# Substitutions in a minibinder against Brachionus proteasome assembly chaperone 3

Target sequence: MTDVELSDIELRLKKYSIENQNLLKFKKLVKIDSTNVDLICIDYSDKLFLSISTNDRFGSVLFAKSEKVSGLAERIFTIKQLFGQSEITLEVFSRSLAEKLYKLFSIEKPILLSIGIKKDQLENLNLFKAIEKNILELFRD

Starting binder sequence: MKKFDLERFVEIAEKANKEGKVKNYKELFEYLPKEDIEAFLESFEGALPEEVVKEIKKILKKKQ

Here is the predicted structure of the unmutated complex.
Amino acid sequence: MTDVELSDIELRLKKYSIENQNLLKFKKLVKIDSTNVDLICIDYSDKLFLSISTNDRFGSVLFAKSEKVSGLAERIFTIKQLFGQSEITLEVFSRSLAEKLYKLFSIEKPILLSIGIKKDQLENLNLFKAIEKNILELFRD
Amino acid sequence: MKKFDLERFVEIAEKANKEGKVKNYKELFEYLPKEDIEAFLESFEGALPEEVVKEIKKILKKKQ
């Protein structure tokens, strides 16, 4: 990937945001230790799209939905991995993030998560904690 | 009129995954009907890596 391609992606996102009434919530490249992580969020009226990618990877897509269940004080968060081998780390991360987005920012709509992280990084809990922290900070402002 | 149907997308993807038919995104999009790929691209193209978009568009072209 070249600088021209990265600029092209940014231009496409700006055009897309204008056509869809400022749906782009954030796009930020963060460096966590030696890993560059691209964080993109598009805030649709009926869903949230959140992309987490290292080195332009597109590996797993997960679906997170919360539901209020009659007779329970807490909402139930359902996580579905839509393709590939089920990964507990991704499920735990997605559930934690969805719960915090609900509790801190009142996000109740379903979330489509695209997580492109190398398999050898799936055990790096500090990476996932840092990613979560950065996403929550971006939602704050 | 809503173009991308999230519930439909999830239903198709989950069924294919449960049947062991898709292991990666390329196989998912090969499994999806043409209309669902078009709707996905229209909604999310700007938020995906360029190489991924190119691959999905290749798959779309093969579907007639």
């Amino acid at each position: 990937m070249t600088d021209v391609e990265l600029s092209d992606i940014e231009l496409r996102l700006k055009k897309y945001s204008i056509e869809n009434q400022n749906l782009l919530k954030f796009k930020k490249l963060v460096k966590i230790d030696s890993t560059n992580v691209d964080l993109i969020c598009i805030d649709y009226s009926d869903k949230l799209f959140l992309s987490i990618s290292t080195n332009d990877r597109f590996g797993s897509v997960l679906f997170a939905k919360s539901e209020k269940v009659s007779g329970l004080a807490e909402r139930i968060f359902t996580i579905k991995q839509l393709f590939g081998q089920s990964e507990i780390t991704l499920e735990v991360f997605s559930r934690s993030l969805a719960e915090k987005l609900y509790k801190l920012f009142s996000i109740e709509k379903p979330i489509l998560l695209s997580i492109g992280i190398k398999k050898d990084q799936l055990e790096n809990l500090n990476l996932f904690k840092a990613i979560e922290k950065n996403i929550l900070e971006l939602f704050r402002d | 009129m809503k173009k991308f149907d999230l519930e439909r997308f999830v239903e198709i993807a989950e069924k294919a995954n449960k049947e062991g038919k898709v292991k990666n995104y390329k196989e998912l999009f090969e499994y999806l009907p043409k209309e669902d790929i078009e709707a996905f691209l229209e909604s999310f193209e700007g938020a995906l890596p360029e190489e991924v978009v190119k691959e999905i568009k290749k798959i779309l072209k093969k579907k007639q």

The target is proteasome assembly chaperone 3 from Brachionus, and the binder is a helical design of 64 residues. All structures and binding effects described here are model predictions, not experimental findings.

The site is a largely hydrophobic surface formed by target strand residues I42, F49, F63 and L112 and loop residues Y44, F58, L82 and F83, with positive charge from K47 and K80. In the starting design, binder helix 1 runs past target F63, K80 and L82, helix 2 meets F58 and F83, and helix 3 lies against Y44 and F49. Each trial alters the current lead, the best binder so far, and is compared with it.

## Trial 1: L6→D

L6→D, in helix 1, is predicted to be severely damaging. The leucine rests against target K47, F63, P110 and L112, whereas the aspartate variant cannot be placed reliably on the target. Burying a carboxylate among mostly nonpolar groups probably costs more than the nearby lysine could repay. The starting design remains the current lead.

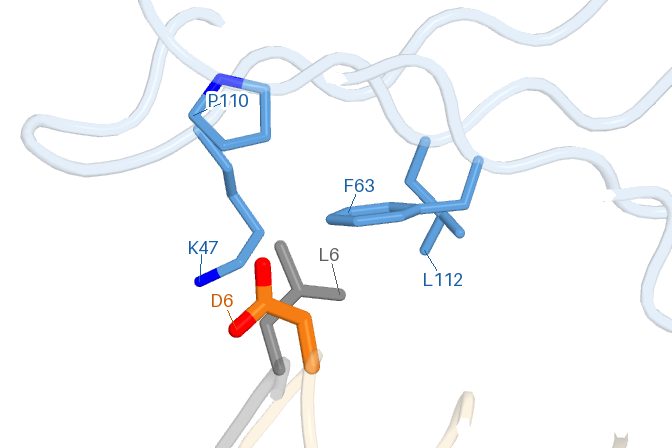
Binder L6→D with target K47, F63, P110 and L112, showing the old side chain in gray, the new one in orange and target residues in blue. Here and below, any dashes link polar atoms that lie close in one sampled model; a bond that most other predictions lack is treated as absent in the text.

## Trial 2: E42→N

E42→N, in helix 3, leaves predicted affinity essentially unchanged. Both side chains only graze target Y16, which suggests that the negative charge contributes little at this edge of the interface. E42 is retained.

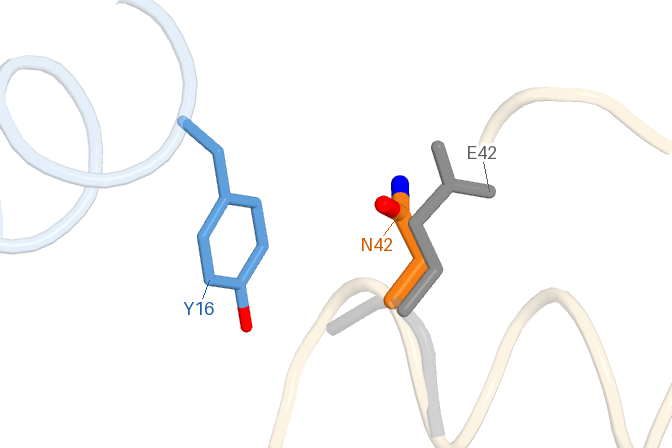
Binder E42→N beside target Y16.

## Trial 3: S43→E

S43→E, in helix 3, is predicted to boost binding. The backbone hydrogen bond to target Y44 persists, and the longer side chain now lies against target Y44 and K47, forming a salt bridge with the latter. These additions appear to outweigh the cost of approaching the negatively charged target D46. The variant becomes the current lead.

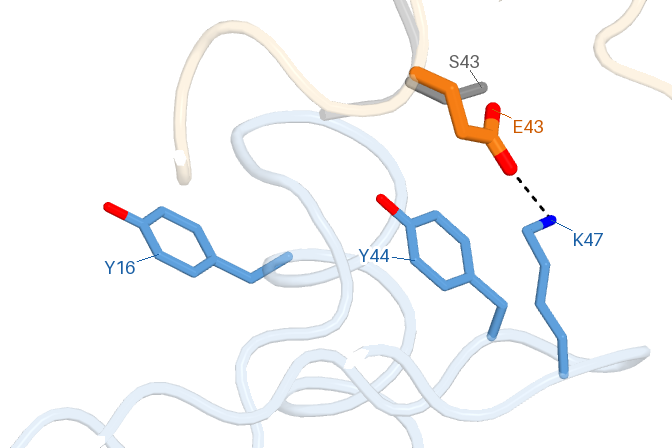
Binder S43→E with target Y16, Y44 and K47.

## Trial 4: E43→Q

E43→Q is predicted to be tolerated, with no clear gain or loss. Glutamine keeps the contacts with target Y44, adds a backbone hydrogen bond to Y16, and exchanges the packing and salt bridge at K47 for a hydrogen bond. It also removes the like charge near target D46. These effects may cancel, and a charge seems unnecessary here. The current lead keeps E43.

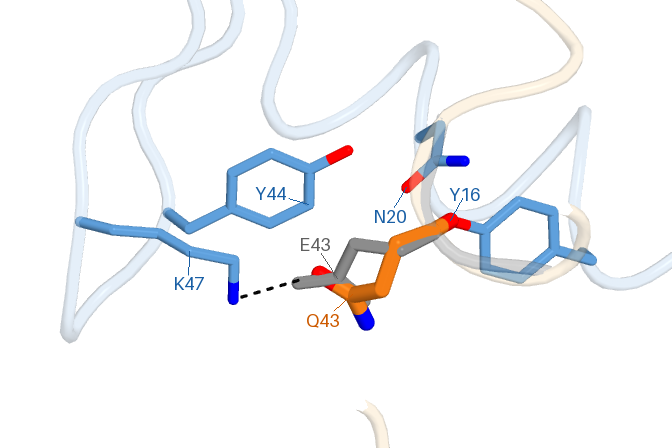
Binder E43→Q with target Y16, N20, Y44 and K47, the old binder overlaid on the new pose.

## Trial 5: V10→A + E43→A + L48→N

With V10→A + E43→A + L48→N, the design is far less likely to bind, by the model. In the current lead, V10 in helix 1 touches target F63 and L82, E43 engages target Y44 and K47, and loop residue L48 covers target F58. The variant has no dependable binding mode. Removing nonpolar surface at three separate patches is a plausible cause, but the individual effects cannot be separated. None is kept.

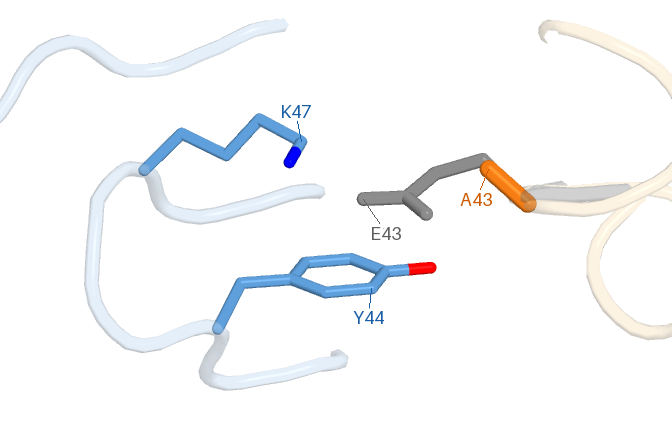
Binder E43→A with target Y44 and K47, the variant overlaid on the earlier design's pose.

## Trial 6: A39→G

A39→G, in helix 3, is computed to be favorable. Neither residue contacts the target consistently. Elsewhere, binder F4 loses contact with target K47, and binder L6 with target P110. The contacts do not explain the gain, nor does helix propensity, which is lower for glycine. G39 joins E43 in the current lead.

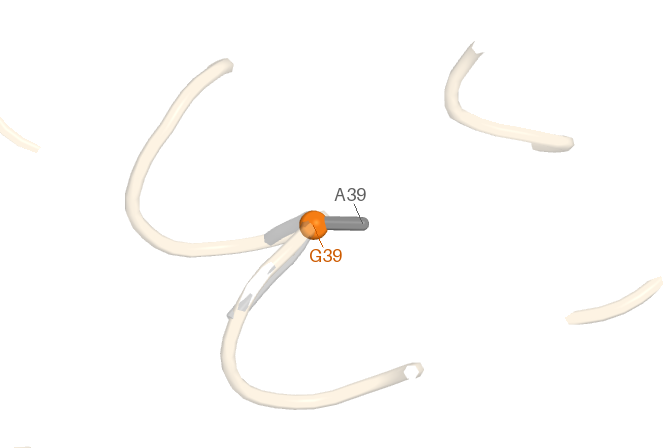
Binder A39→G, the old binder overlaid on the new pose, with no target residue near enough to draw.

## Trial 7: L28→F

L28→F, in helix 2, is predicted to diminish binding sharply. Both side chains reach target F83, but binder N17 loses its contacts with target L82 and F83 and the hydrogen bond it makes to the G84 backbone in the current lead. Binder F4 regains target K47, which does not compensate. The larger ring may disturb the fit around the target's L82–G84 loop. L28 stays.

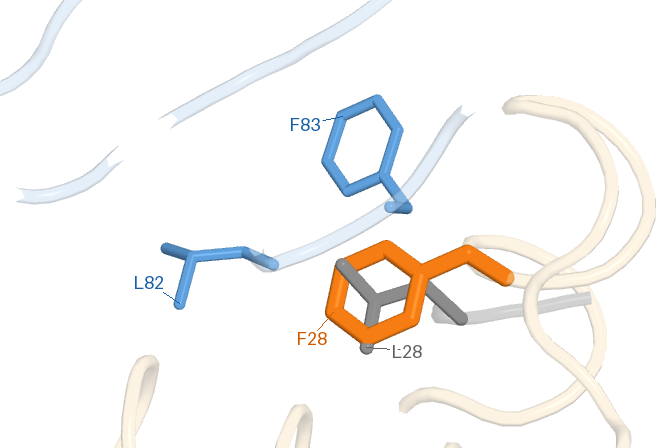
Binder L28→F with target L82 and F83.

## Trial 8: V22→S

Predicted affinity is much lower with V22→S, in the loop after helix 1. Valine sits against target F83, while serine only skims L82, F83 and G84. Binder N17 again loses its hold on these three target residues as binder F4 returns to target K47. The valine probably both shields the phenyl ring and helps position N17, roles that a small polar side chain fills poorly. V22 is retained.

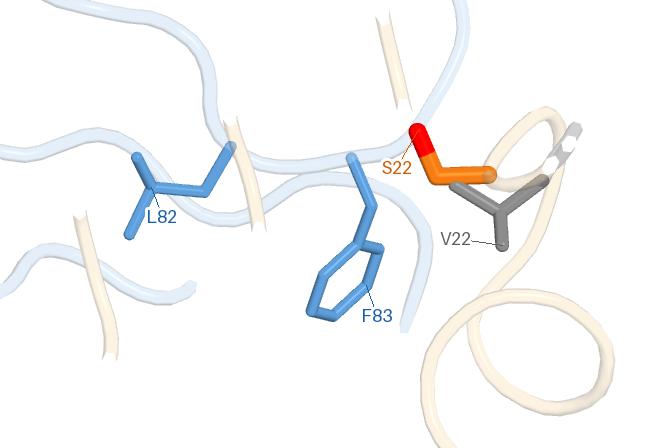
Binder V22→S with target L82 and F83.

## Trial 9: E30→K

E30→K, in helix 2, is computed to be roughly neutral. Neither side chain has a lasting interaction with the target, which is probably why even a charge reversal matters so little. The current lead is unchanged.

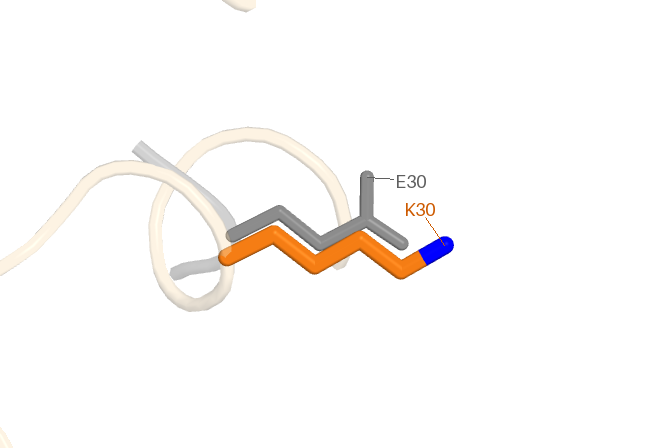
Binder E30→K, with no target residue close enough to show.

## Trial 10: L6→W + N17→E + F44→W

L6→W + N17→E + F44→W is computed to be highly unfavorable. Binder L6 and the helix 3 residue F44 share target K47 and L112, and F44 also meets target Y44 and F49. Binder N17, in helix 1, hydrogen-bonds to the target backbone at Q81 and G84. No convincing complex emerges for the variant. The tryptophans may be too bulky, and glutamate lacks the amide's hydrogen-bond donor, but no single cause is isolated. The set is discarded.

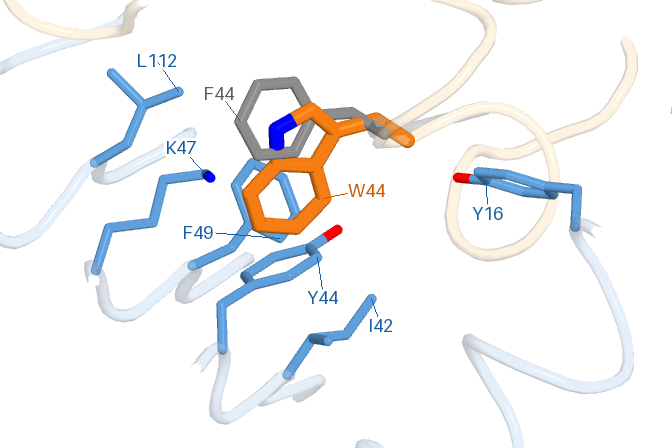
Binder F44→W with target Y16, I42, Y44, K47, F49 and L112, the variant overlaid on the earlier design's pose.

## Trial 11: L28→V

L28→V makes the design much less likely to bind, by the model. Valine still touches target F83, but binder N17 and V22 lose contact with that ring while binder F9 gains it. Since both a larger and a smaller residue disrupt neighboring contacts, leucine seems to provide the shape that organizes this cluster, and it is kept.

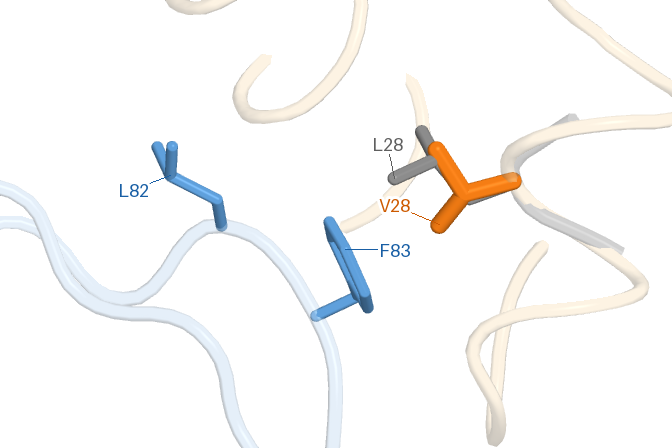
Binder L28→V with target L82 and F83.

## Trial 12: A13→I

A13→I, in helix 1, is predicted to be very damaging. The alanine methyl lies directly against target L82, and with isoleucine the binder's placement becomes uncertain. The helix probably approaches the target too closely here to admit a branched side chain, even a hydrophobic one. A13 remains.

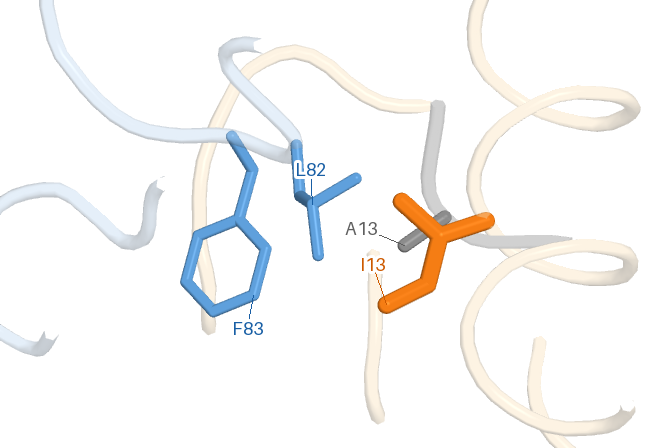
Binder A13→I with target L82 and F83.

## Trial 13: L28→W + F44→Q + E45→A

Predicted affinity is far lower for L28→W + F44→Q + E45→A. In the current lead, L28 contacts target F83, F44 sits among target Y44, K47, F49 and L112, and E45 in helix 3 has no stable partner on the target. The variant yields no trustworthy bound structure. Crowding at position 28 and loss of the aromatic ring at 44 are both plausible causes, though neither is tested alone here. All three substitutions are dropped.

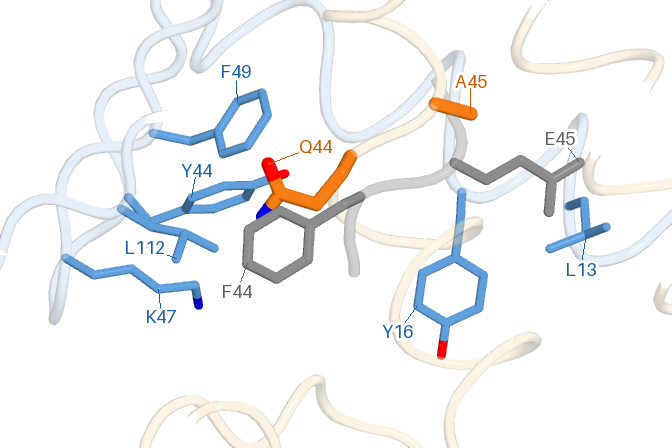
Binder F44→Q + E45→A with target L13, Y16, Y44, K47, F49 and L112.

## Trial 14: E14→W + N24→M + F44→W

E14→W + N24→M + F44→W is predicted to diminish binding greatly. Beforehand, E14 in helix 1 forms a salt bridge with target K80, loop residue N24 just brushes target F83, and F44 occupies the patch around target F49. Afterward, the model cannot settle on a binding mode. Every variant replacing binder F44 has fared this way, which suggests a need for phenylalanine, although other substitutions always accompany the change. The current lead stands.

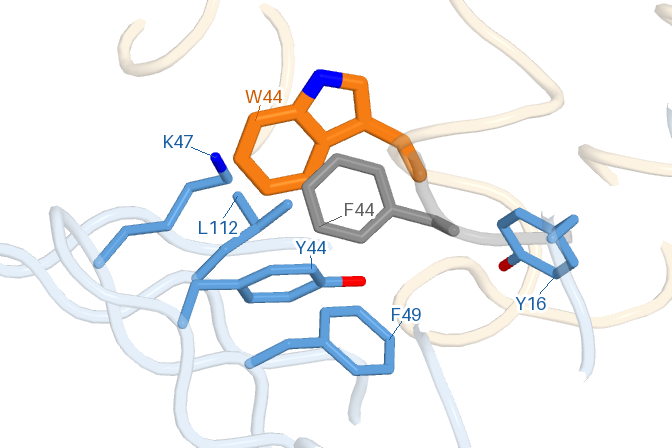
Binder F44→W with target Y16, Y44, K47, F49 and L112, the variant overlaid on the earlier design's pose.

## Trial 15: E14→W + E43→V + A47→V

E14→W + E43→V + A47→V is predicted to be advantageous. W14 still lies along target K80, while the salt bridge to that lysine passes to binder E11. V43 keeps its packing and backbone hydrogen bond with target Y44, gives up the interactions with Y16 and K47, and removes the like charge near D46. V47, in the loop after helix 3, presents a larger side chain to the same target residues as alanine, I42 and F49.

Added nonpolar contact may explain the gain, but it cannot be assigned to one substitution. The result also suggests that W14 alone does not account for trial 14. All three enter the current lead.

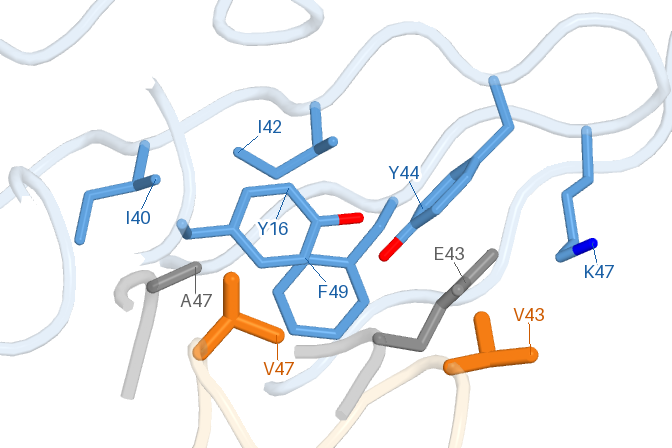
Binder E43→V + A47→V with target Y16, I40, I42, Y44, K47 and F49.

## Trial 16: L28→F

L28→F, repeated on the current lead, is again computed to be strongly unfavorable. Contact with target F83 survives, but the binder shifts: its E7 loses target F63 and K65, and its V10 loses target K80. Extra bulk in helix 2 thus appears able to displace helix 1. The substitution is not adopted.

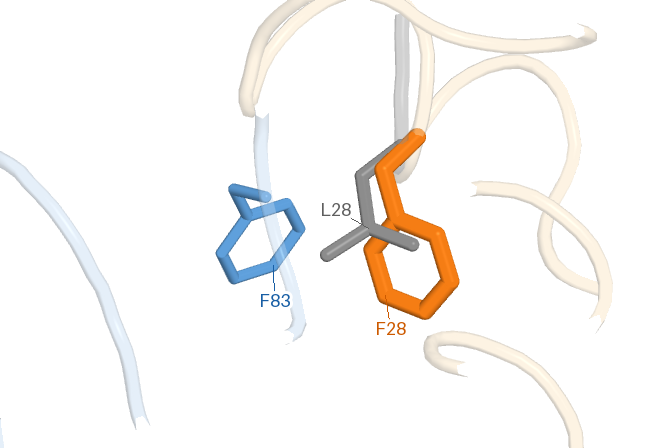
Binder L28→F with target F83, the old binder overlaid on the new pose.

## Trial 17: V10→F

V10→F, in helix 1, gives much lower predicted affinity. Valine fits among target F63, K80 and L82, whereas the phenylalanine variant finds no well-defined position on the target. The space is probably too tight for an aromatic ring. V10 is retained.

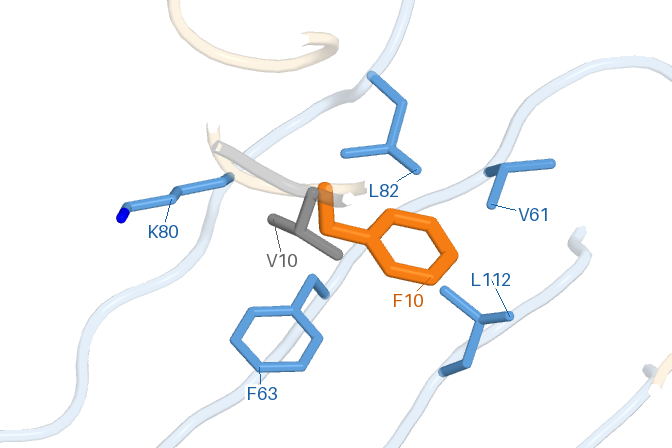
Binder V10→F with target V61, F63, K80, L82 and L112, the variant overlaid on the earlier design's pose.

## Final design: E14→W + A39→G + S43→V + A47→V

The best design overall comes from trial 15. By the model, it is far more likely to bind than the starting design, and its interface is predicted with confidence.

Final binder sequence: MKKFDLERFVEIAWKANKEGKVKNYKELFEYLPKEDIEGFLEVFEGVLPEEVVKEIKKILKKKQ

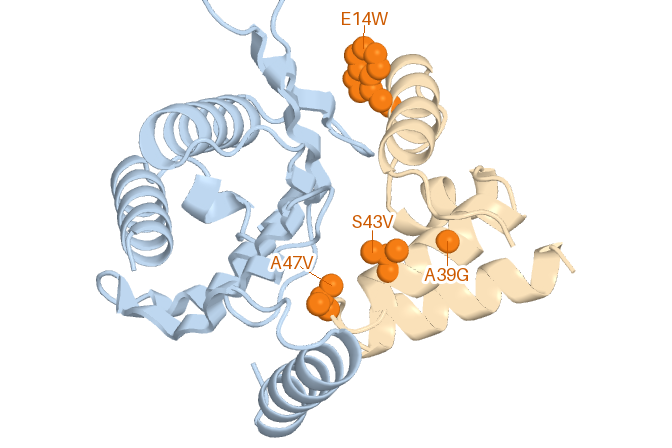
The final complex, with the target in pale blue, the binder in pale orange and side chains that differ from the start as orange spheres.

## What the predictions favor

The predictions favor a closely fitted hydrophobic face. On binder helix 1, this means leucine at 6 against target F63 and L112, a compact valine at 10, and a small alanine at 13 against target L82. Binder V22, Y25 and L28 surround target F83, while the amide of binder N17 bonds to the adjacent target backbone. Binder F44 and V47 cover the region around target F49, and binder L48 and V52 cover target F58. Support for positions 17, 25, 44, 47, 48 and 52 comes only from modelled contacts or combined substitutions.

There is more latitude near the target's lysines. At binder position 43, the favored side chains reach target Y44, whether charged, polar or nonpolar. Position 14 accommodates glutamate or tryptophan, and in the final design binder E7 and E11 pair with target K65 and K80. Glycine is favored at 39 for unexplained reasons, and the substitutions tried at 30 and 42 make little difference.

The predictions argue against a negative charge at binder position 6, a small polar residue at 22, added bulk at 10 or 13, and either a larger or a smaller replacement for L28. At these closely packed positions, side-chain shape appears to matter as much as hydrophobicity.